The target was acyl carrier protein from Pseudomonas.

Target sequence: MPARNSIDSSSKESMRAAIEIKVREVVSEVSGEDVRKVRLDSSLVSLDCEDNVEEIADAIQDEFDLDQIDDDVVEGWRTVGDICRYVLKYP

Starting binder sequence: SFLKGFARVAIEIVQRVIYAYKNKGEIPSVSEAQIFINLVEPLIKRLQAMPELDEEEKEQLKQLQSDLPDLNIILKAALN

Computed backbone of the complex, before any changes:
């Protein structure tokens, strides 16, 4: 559902969109699933990624030039959206 | 740094879109084209505002500045 933002957030929306595009691609590559099936609400277990979550974390660190992500954070990821929210909070 | 990593991601996405347009005639939707422009313009402004850029940041700025005209051409194509 489209919503009209009363605050100018077009730059933030574009940042979020780019992060979502790249994260979905990383998950698609690690899982072997078609990127069109990789949605933000997709469960990592459903994508058969539970055993590959560390590979996903490594790829995200490389793509976004991030410090190593704490094991506890990675182990807490349940959906693709969880990964996106993590990247969005990075300074 | 996040700025460098994010700029790298943005350039990769944008260059894929530009390549698809120039070589395959693929035109994104108007809203997608606008997303890419709104991604690139603030990055250019942020990099230009830095007092000093390292070599990677200089290359990123140059690439983003080069890509922006192509994105505007793509937006015009999407509007037609």
């Amino acid at each position: 559902m489209p919503a009209r933002n009363s605050i100018d957030s077009s730059s933030k929306e574009s940042m979020r969109a780019a992060i979502e595009i790249k994260v979905r691609e990383v998950v698609s590559e690690v899982s072997g699933e078609d990127v069109r099936k990789v949605r933000l609400d997709s469960s990592l277990v459903s994508l058969d990624c539970e055993d590959n979550v560390e590979e996903i974390a490594d790829a995200i660190q490389d793509e976004f030039d991030l410090d190593q992500i704490d094991d506890d954070v990675v182990e807490g990821w349940r959906t693709v959206g969880d990964i996106c929210r993590y990247v969005l909070k990075y300074p | 740094s996040f700025l460098k990593g994010f700029a790298r991601v943005a350039i990769e996405i944008v260059q894929r879109v530009i390549y698809a347009y120039k070589n395959k005639g693929e035109i994104p939707s108007v809203s997608e084209a606008q997303i890419f422009i709104n991604l690139v313009e603030p990055l250019i402004k942020r990099l230009q505002a830095m007092p000093e850029l390292d070599e990677e940041e200089k290359e990123q700025l140059k690439q983003l500045q080069s890509d922006l005209p192509d994105l505007n051409i793509i937006l015009k194509a999407a509007l037609n």

All structures and binding effects described here were predicted by computer, not measured in a laboratory.

## Design 1: Glu12Trp and Asn38Leu

When introduced into the starting binder, Glu12Trp and Asn38Leu had little predicted effect on binding. Glu12, in the binder's first helix, had formed a salt bridge with target Lys22 but lay near the negative charges of Glu25 and Glu63. Tryptophan instead rested against target Ile21, Lys22 and Glu25, so new packing and less repulsion may have offset the lost bridge. Position 38, in the second helix, only grazed the target with either side chain. Neither mutation was kept.

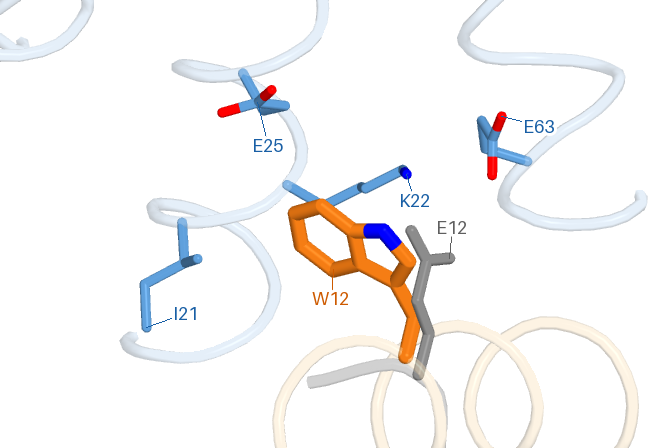
Glu12Trp beside target Ile21, Lys22, Glu25 and Glu63, with the old side chain gray, the new one orange and the target's residues blue. Throughout, dashed lines are the polar contacts of just the one model drawn; the description keeps to bonds found in a majority of the models.

## Design 2: Gly5Phe and Glu12Gln

In the Gly5Phe and Glu12Gln variant, the predicted interaction was greatly weakened. Phe5, in the first helix, met target Phe64, which glycine had only brushed, while neutral Gln12 gave up the salt bridge without gaining any packing. The binder moved, and its Ser1 lost a backbone hydrogen bond to target Asp65. The bulky ring may have displaced the helix, although either mutation could have been responsible. Both were discarded.

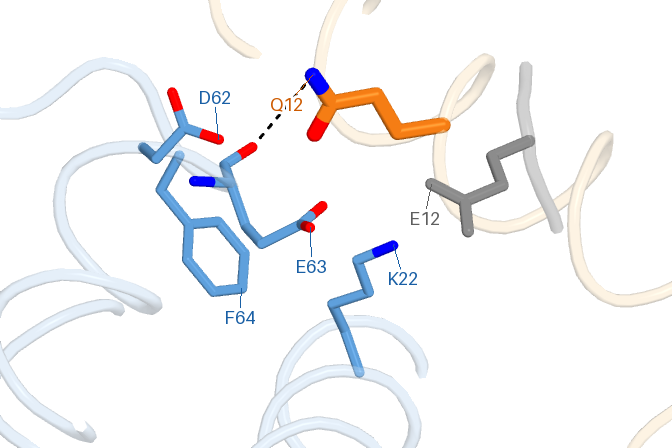
Glu12Gln beside target Lys22, Asp62, Glu63 and Phe64.

## Design 3: Val9Ile

The Val9Ile variant was predicted to bind far more weakly. Val9, in the first helix, had rested against target Lys22 and Phe64. Isoleucine, one carbon larger, kept both and also reached Glu63. These contacts did not explain the loss, and the starting binder remained the best design so far.

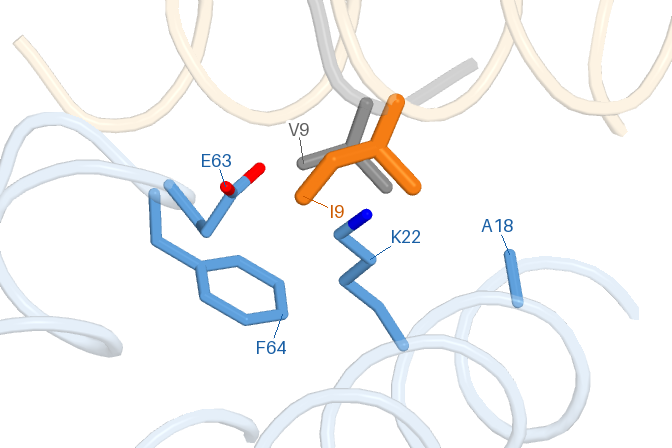
Val9Ile beside target Ala18, Lys22, Glu63 and Phe64.

## Design 4: Gly5Ala and Arg46Gln

Once Gly5Ala and Arg46Gln were introduced, the binder was predicted to bind more tightly. Alanine's methyl group settled against target Phe64 and Asp65, and alanine also generally stabilizes a helix better than glycine. Position 46, in the second helix, made no lasting contact before or after. Some packing was lost, including that of binder Val9 against target Phe64. Neither mutation could be credited alone, and both were carried forward.

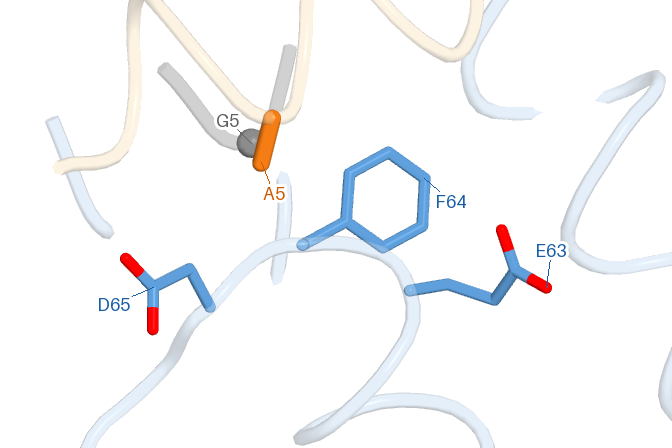
Gly5Ala beside target Glu63, Phe64 and Asp65.

## Design 5: Phe6Lys and Leu39Tyr

Phe6Lys with Leu39Tyr seemed to hurt predicted binding badly, and the binder could not be placed reliably on the target. Phe6 had covered target Met15 and Ala18 from the first helix, while Leu39 had met Ser14 and Ala18 from the second. A charge or a large polar ring probably suited this mostly nonpolar patch poorly. The pair was dropped.

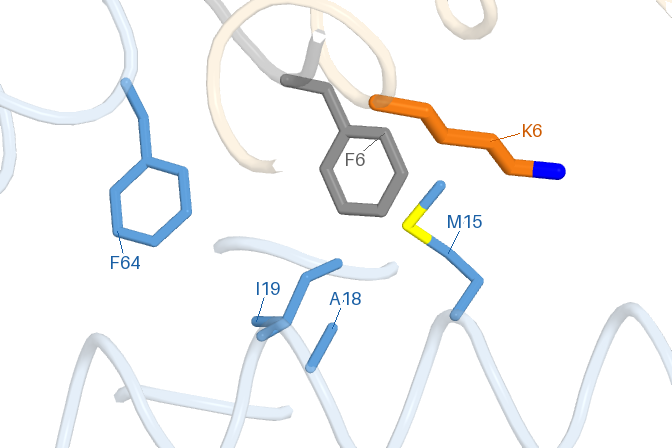
Phe6Lys beside target Met15, Ala18, Ile19 and Phe64.

## Design 6: Pro51Glu

Were the binder to take on Pro51Glu, the expected result would be essentially no change in binding. This loop position engaged the target with neither residue, so the new charge presumably had nothing to act on. Design 4 remained the best design so far.

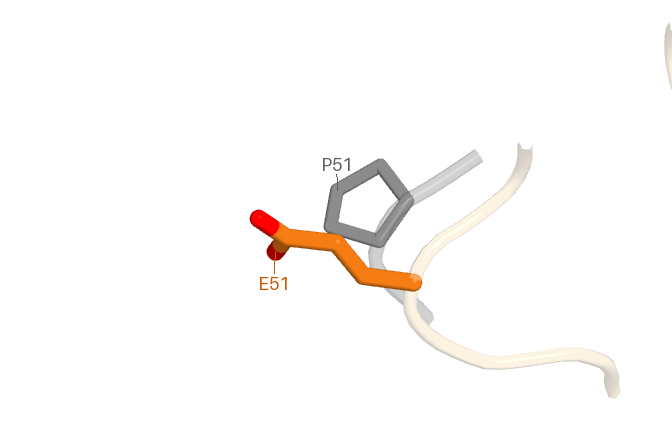
Pro51Glu, with no target residue near enough to be drawn.

## Design 7: Lys62Arg

When introduced into this binder, Lys62Arg left predicted binding about the same. The mutation preserved a positive charge in the third helix, where neither side chain made lasting contact with the target. It was not kept.

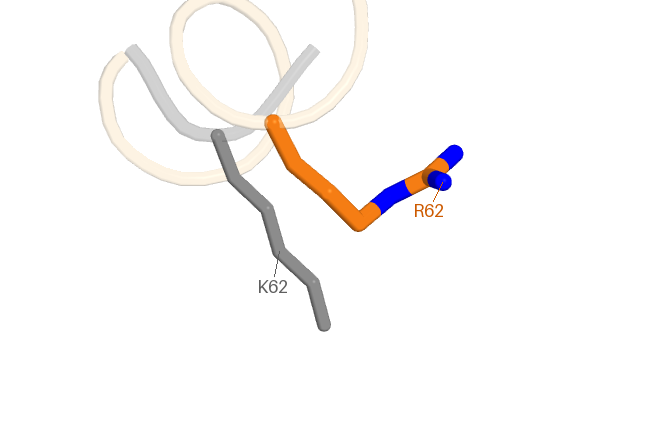
Lys62Arg, with no target residue within drawing range.

## Design 8: Phe2Trp and Ile13Met

In the Phe2Trp and Ile13Met variant, the predicted interaction was severely weakened, and no dependable binding arrangement emerged. Both positions had supplied hydrophobic contacts from the first helix, Phe2 to target Phe64, Leu66 and Pro91, and Ile13 to target Ala18 and Ile21. The replacements were also hydrophobic, which suggested that shape mattered at one or both sites. Neither was retained.

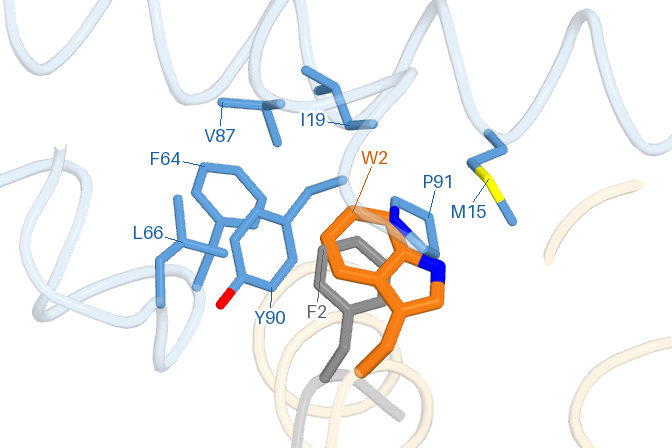
Phe2Trp, laid onto the earlier design's pose, beside target Met15, Ile19, Phe64, Leu66, Val87, Tyr90 and Pro91.

## Design 9: Phe2Met and Arg16Lys

The variant with Phe2Met and Arg16Lys was predicted to bind much worse. Met2 touched target Leu66 and Tyr90 but let go of Phe64 and Pro91. Lys16, in the first helix, preserved arginine's salt bridge with target Glu25. The binder repositioned, gaining hydrogen bonds elsewhere but pulling its Ile35 away from target Ser14. Loss of the flat aromatic ring seemed the likelier cause, and both mutations were dropped.

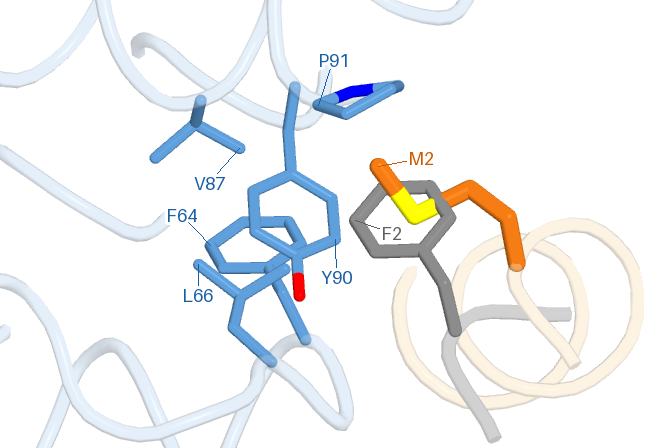
Phe2Met beside target Phe64, Leu66, Val87, Tyr90 and Pro91.

## Design 10: Ile13Val

Once Ile13Val was introduced, the binder became far weaker in the prediction. The shorter side chain still reached target Ile21 but no longer Ala18. The binder settled differently, and new contacts, such as its Phe36 against target Ile21, evidently did not compensate. Isoleucine's extra carbon appeared to fill the space over the small Ala18, and Ile13 was retained.

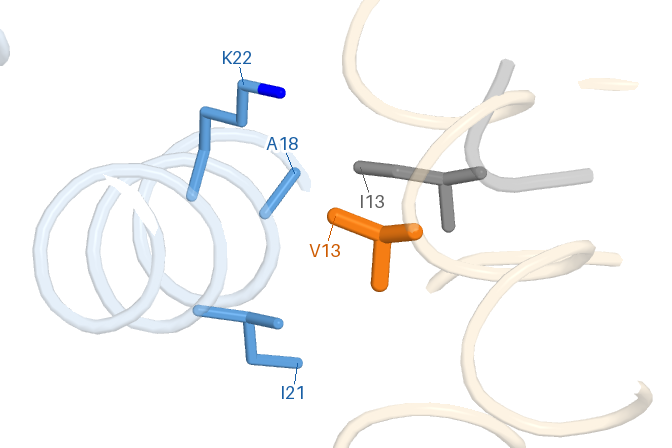
Ile13Val beside target Ala18, Ile21 and Lys22.

## Design 11: Ala5Gly and Glu55Lys

Ala5Gly with Glu55Lys seemed to do little to predicted binding. Glycine gave up the packing against target Phe64 and Asp65, but binder Phe6 regained target Ile19 and binder Val9 regained Phe64, possibly in compensation. Position 55, in the third helix, made no lasting contact with either charge. The result cautioned against attributing the gain in design 4 to alanine alone. Neither mutation was kept.

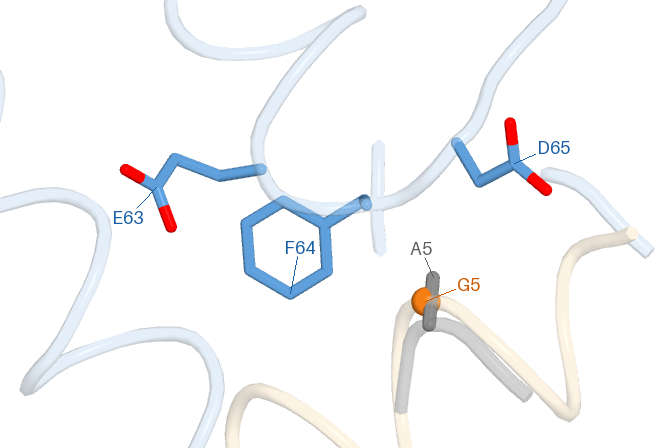
Ala5Gly beside target Glu63, Phe64 and Asp65.

## Design 12: Ile13Val and Arg16Leu

Were the binder to take on Ile13Val and Arg16Leu, the expected result would be a large loss of binding. The model found no convincing placement for this variant. Valine had already been costly alone, and leucine could not form the salt bridge to target Glu25, although its own share of the loss was unclear. Both were set aside.

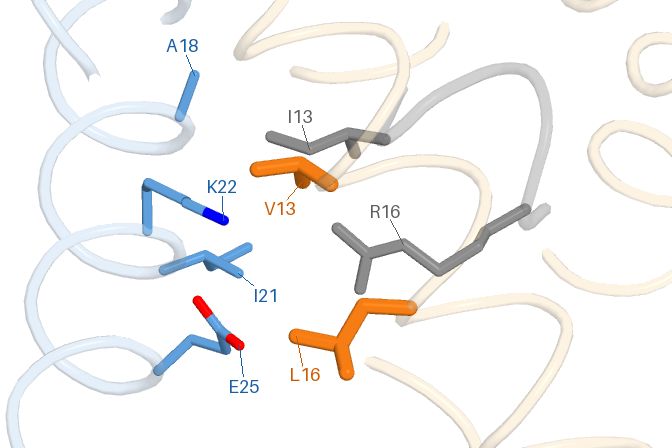
Ile13Val and Arg16Leu beside target Ala18, Ile21, Lys22 and Glu25.

## Design 13: Ile35Phe and Asn38His

When introduced into the second helix, Ile35Phe and Asn38His sharply impaired predicted binding. Phe35 spread beyond target Ser14 to Ala17, Ala18 and Ile21, but lost a backbone hydrogen bond to Ser14. His38, like asparagine, only skimmed the target. The ring may have crowded a surface already served by binder Ile13, so broader contact need not have meant a better fit. Design 4 was still the best design so far.

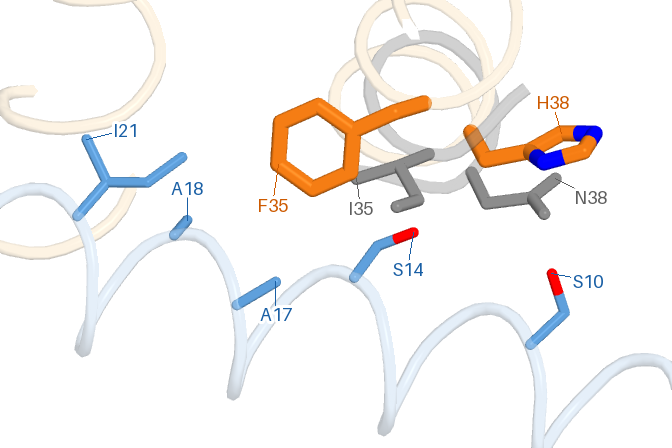
Ile35Phe and Asn38His beside target Ser10, Ser14, Ala17, Ala18 and Ile21.

## Design 14: Val9Ile

In the Val9Ile variant of design 4, the predicted interaction was strengthened. Here valine had rested only on target Lys22. Isoleucine restored the contact with Phe64, and binder Arg8 gained a hydrogen bond to the backbone of target Glu63. The same mutation had been very harmful in design 3, before Ala5 and Gln46 were present and when valine already reached Phe64. The extra carbon therefore seemed useful only once there was a gap to fill. Ile9 was carried forward.

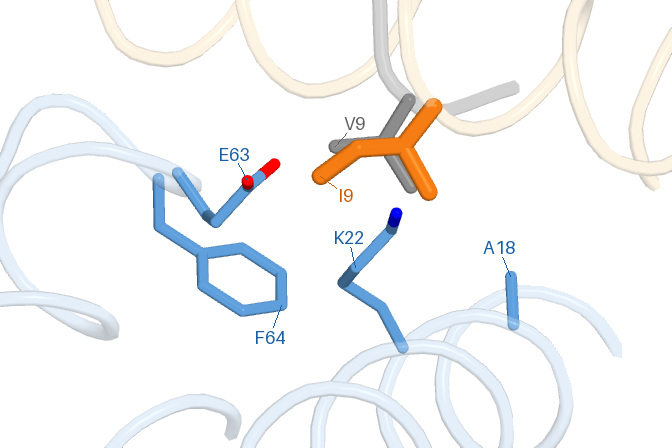
Val9Ile beside target Ala18, Lys22, Glu63 and Phe64.

## Design 15: Phe2Trp and Glu12Asp

The variant carrying Phe2Trp and Glu12Asp was predicted to bind far less well. Trp2 left the site formed by target Phe64, Leu66 and Pro91 and lay against Met15 instead. Asp12, though shorter than glutamate, kept the salt bridge with target Lys22. The larger ring had probably not fitted the site, in keeping with design 8, but its effect was not isolated. Both mutations were discarded.

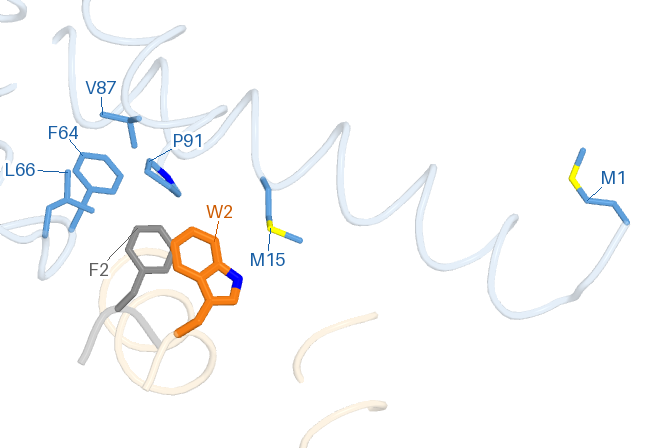
Phe2Trp beside target Met1, Met15, Phe64, Leu66, Val87 and Pro91.

## Design 16: Phe6Met and Pro42Glu

Once Phe6Met and Pro42Glu were introduced, the binder became tighter in the prediction. Flexible Met6 kept target Met15 and exchanged Ala18 for Ile19 and Phe64. In the second helix, Pro42 had merely rested against target Ser11, whereas glutamate also hydrogen-bonded to it and reached Met15. Binder Leu39 and Leu43 joined in around Met15, and binder Phe2 gained target Val87. This closer fit apparently outweighed the loss of the hydrogen bond between binder Ile35 and target Ser14. Both mutations were carried forward, their separate contributions unknown.

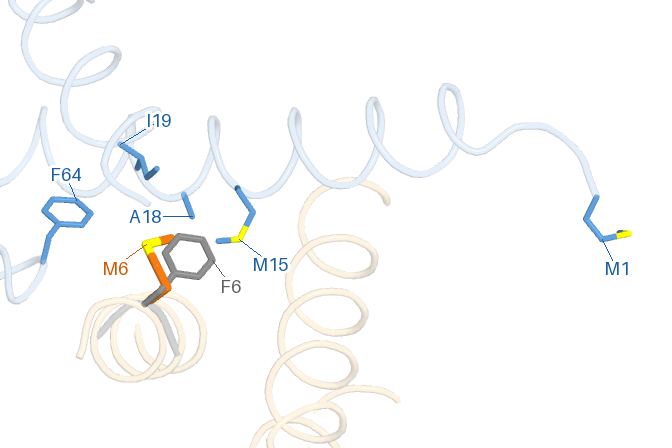
Phe6Met beside target Met1, Met15, Ala18, Ile19 and Phe64.

## Design 17: Leu39Phe and Leu43Ala

Leu39Phe with Leu43Ala seemed to hurt predicted binding greatly. Phe39 met the same target residues as leucine had, Ser14, Met15 and Ala18, while Ala43 no longer reached Met15. The mutations probably uncovered part of that methionine, added bulk where it did not fit, or both. Neither was kept.

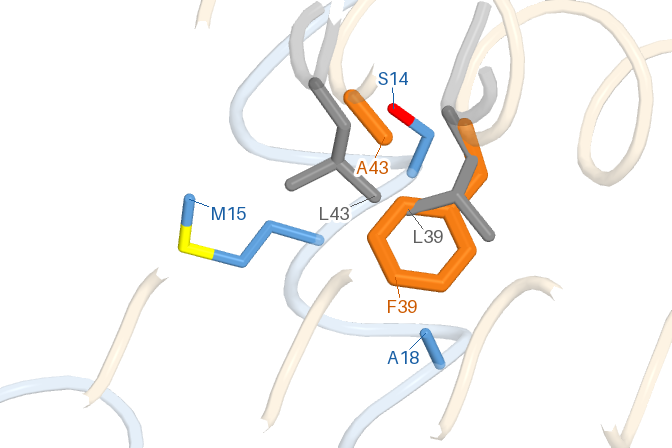
Leu39Phe and Leu43Ala beside target Ser14, Met15 and Ala18.

## What the predictions favored

The best design overall was design 16, which carried Gly5Ala, Phe6Met, Val9Ile, Pro42Glu and Arg46Gln and was predicted to bind far better than the starting binder.

Final binder sequence: SFLKAMARIAIEIVQRVIYAYKNKGEIPSVSEAQIFINLVEELIKQLQAMPELDEEEKEQLKQLQSDLPDLNIILKAALN

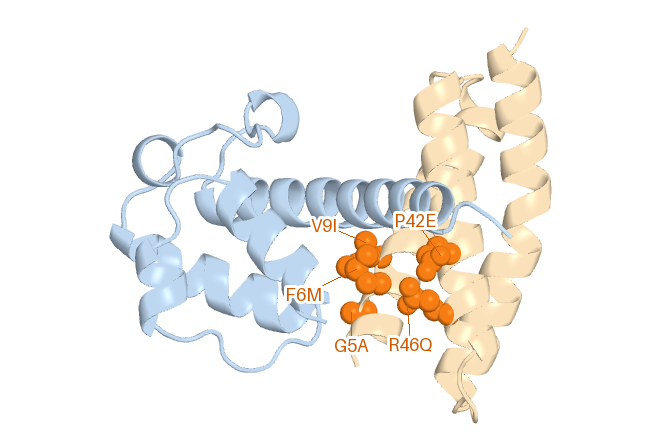
The final complex, with the target pale blue, the binder pale orange and the side chains that differ from the start shown as orange spheres.

The predictions favored closely fitted hydrophobic side chains along the binder's first helix. Phenylalanine suited position 2, against target Phe64, Leu66, Val87 and Pro91, and isoleucine suited position 13, over target Ala18 and Ile21. Target Phe64 was also met by a small residue at position 5, methionine at 6 and isoleucine at 9, the last helping only after Ala5 and Gln46 were in place. From the second helix, Ile35 covered target Ser14, while Leu39, Glu42 and Leu43 gathered around Met15.

Polar contacts bordered this core. In the final model, binder Arg8, Glu12 and Arg16 formed salt bridges with target Glu63, Lys22 and Glu25, respectively, and binder Ser1 and Glu42 hydrogen-bonded to target Asp65 and Ser11. The bridge at position 12 appeared replaceable by tryptophan packing, and mutations at 51, 55 and 62 offered no evident gain.

The clearest mutation to avoid was shortening Ile13 to valine. Designs tested only as pairs also argued against replacing Phe2, placing a charge at position 6, trimming Leu43, or putting aromatic rings at 5, 35 or 39. Throughout, the predictions favored side chains that matched the available space over those that simply touched more of the target.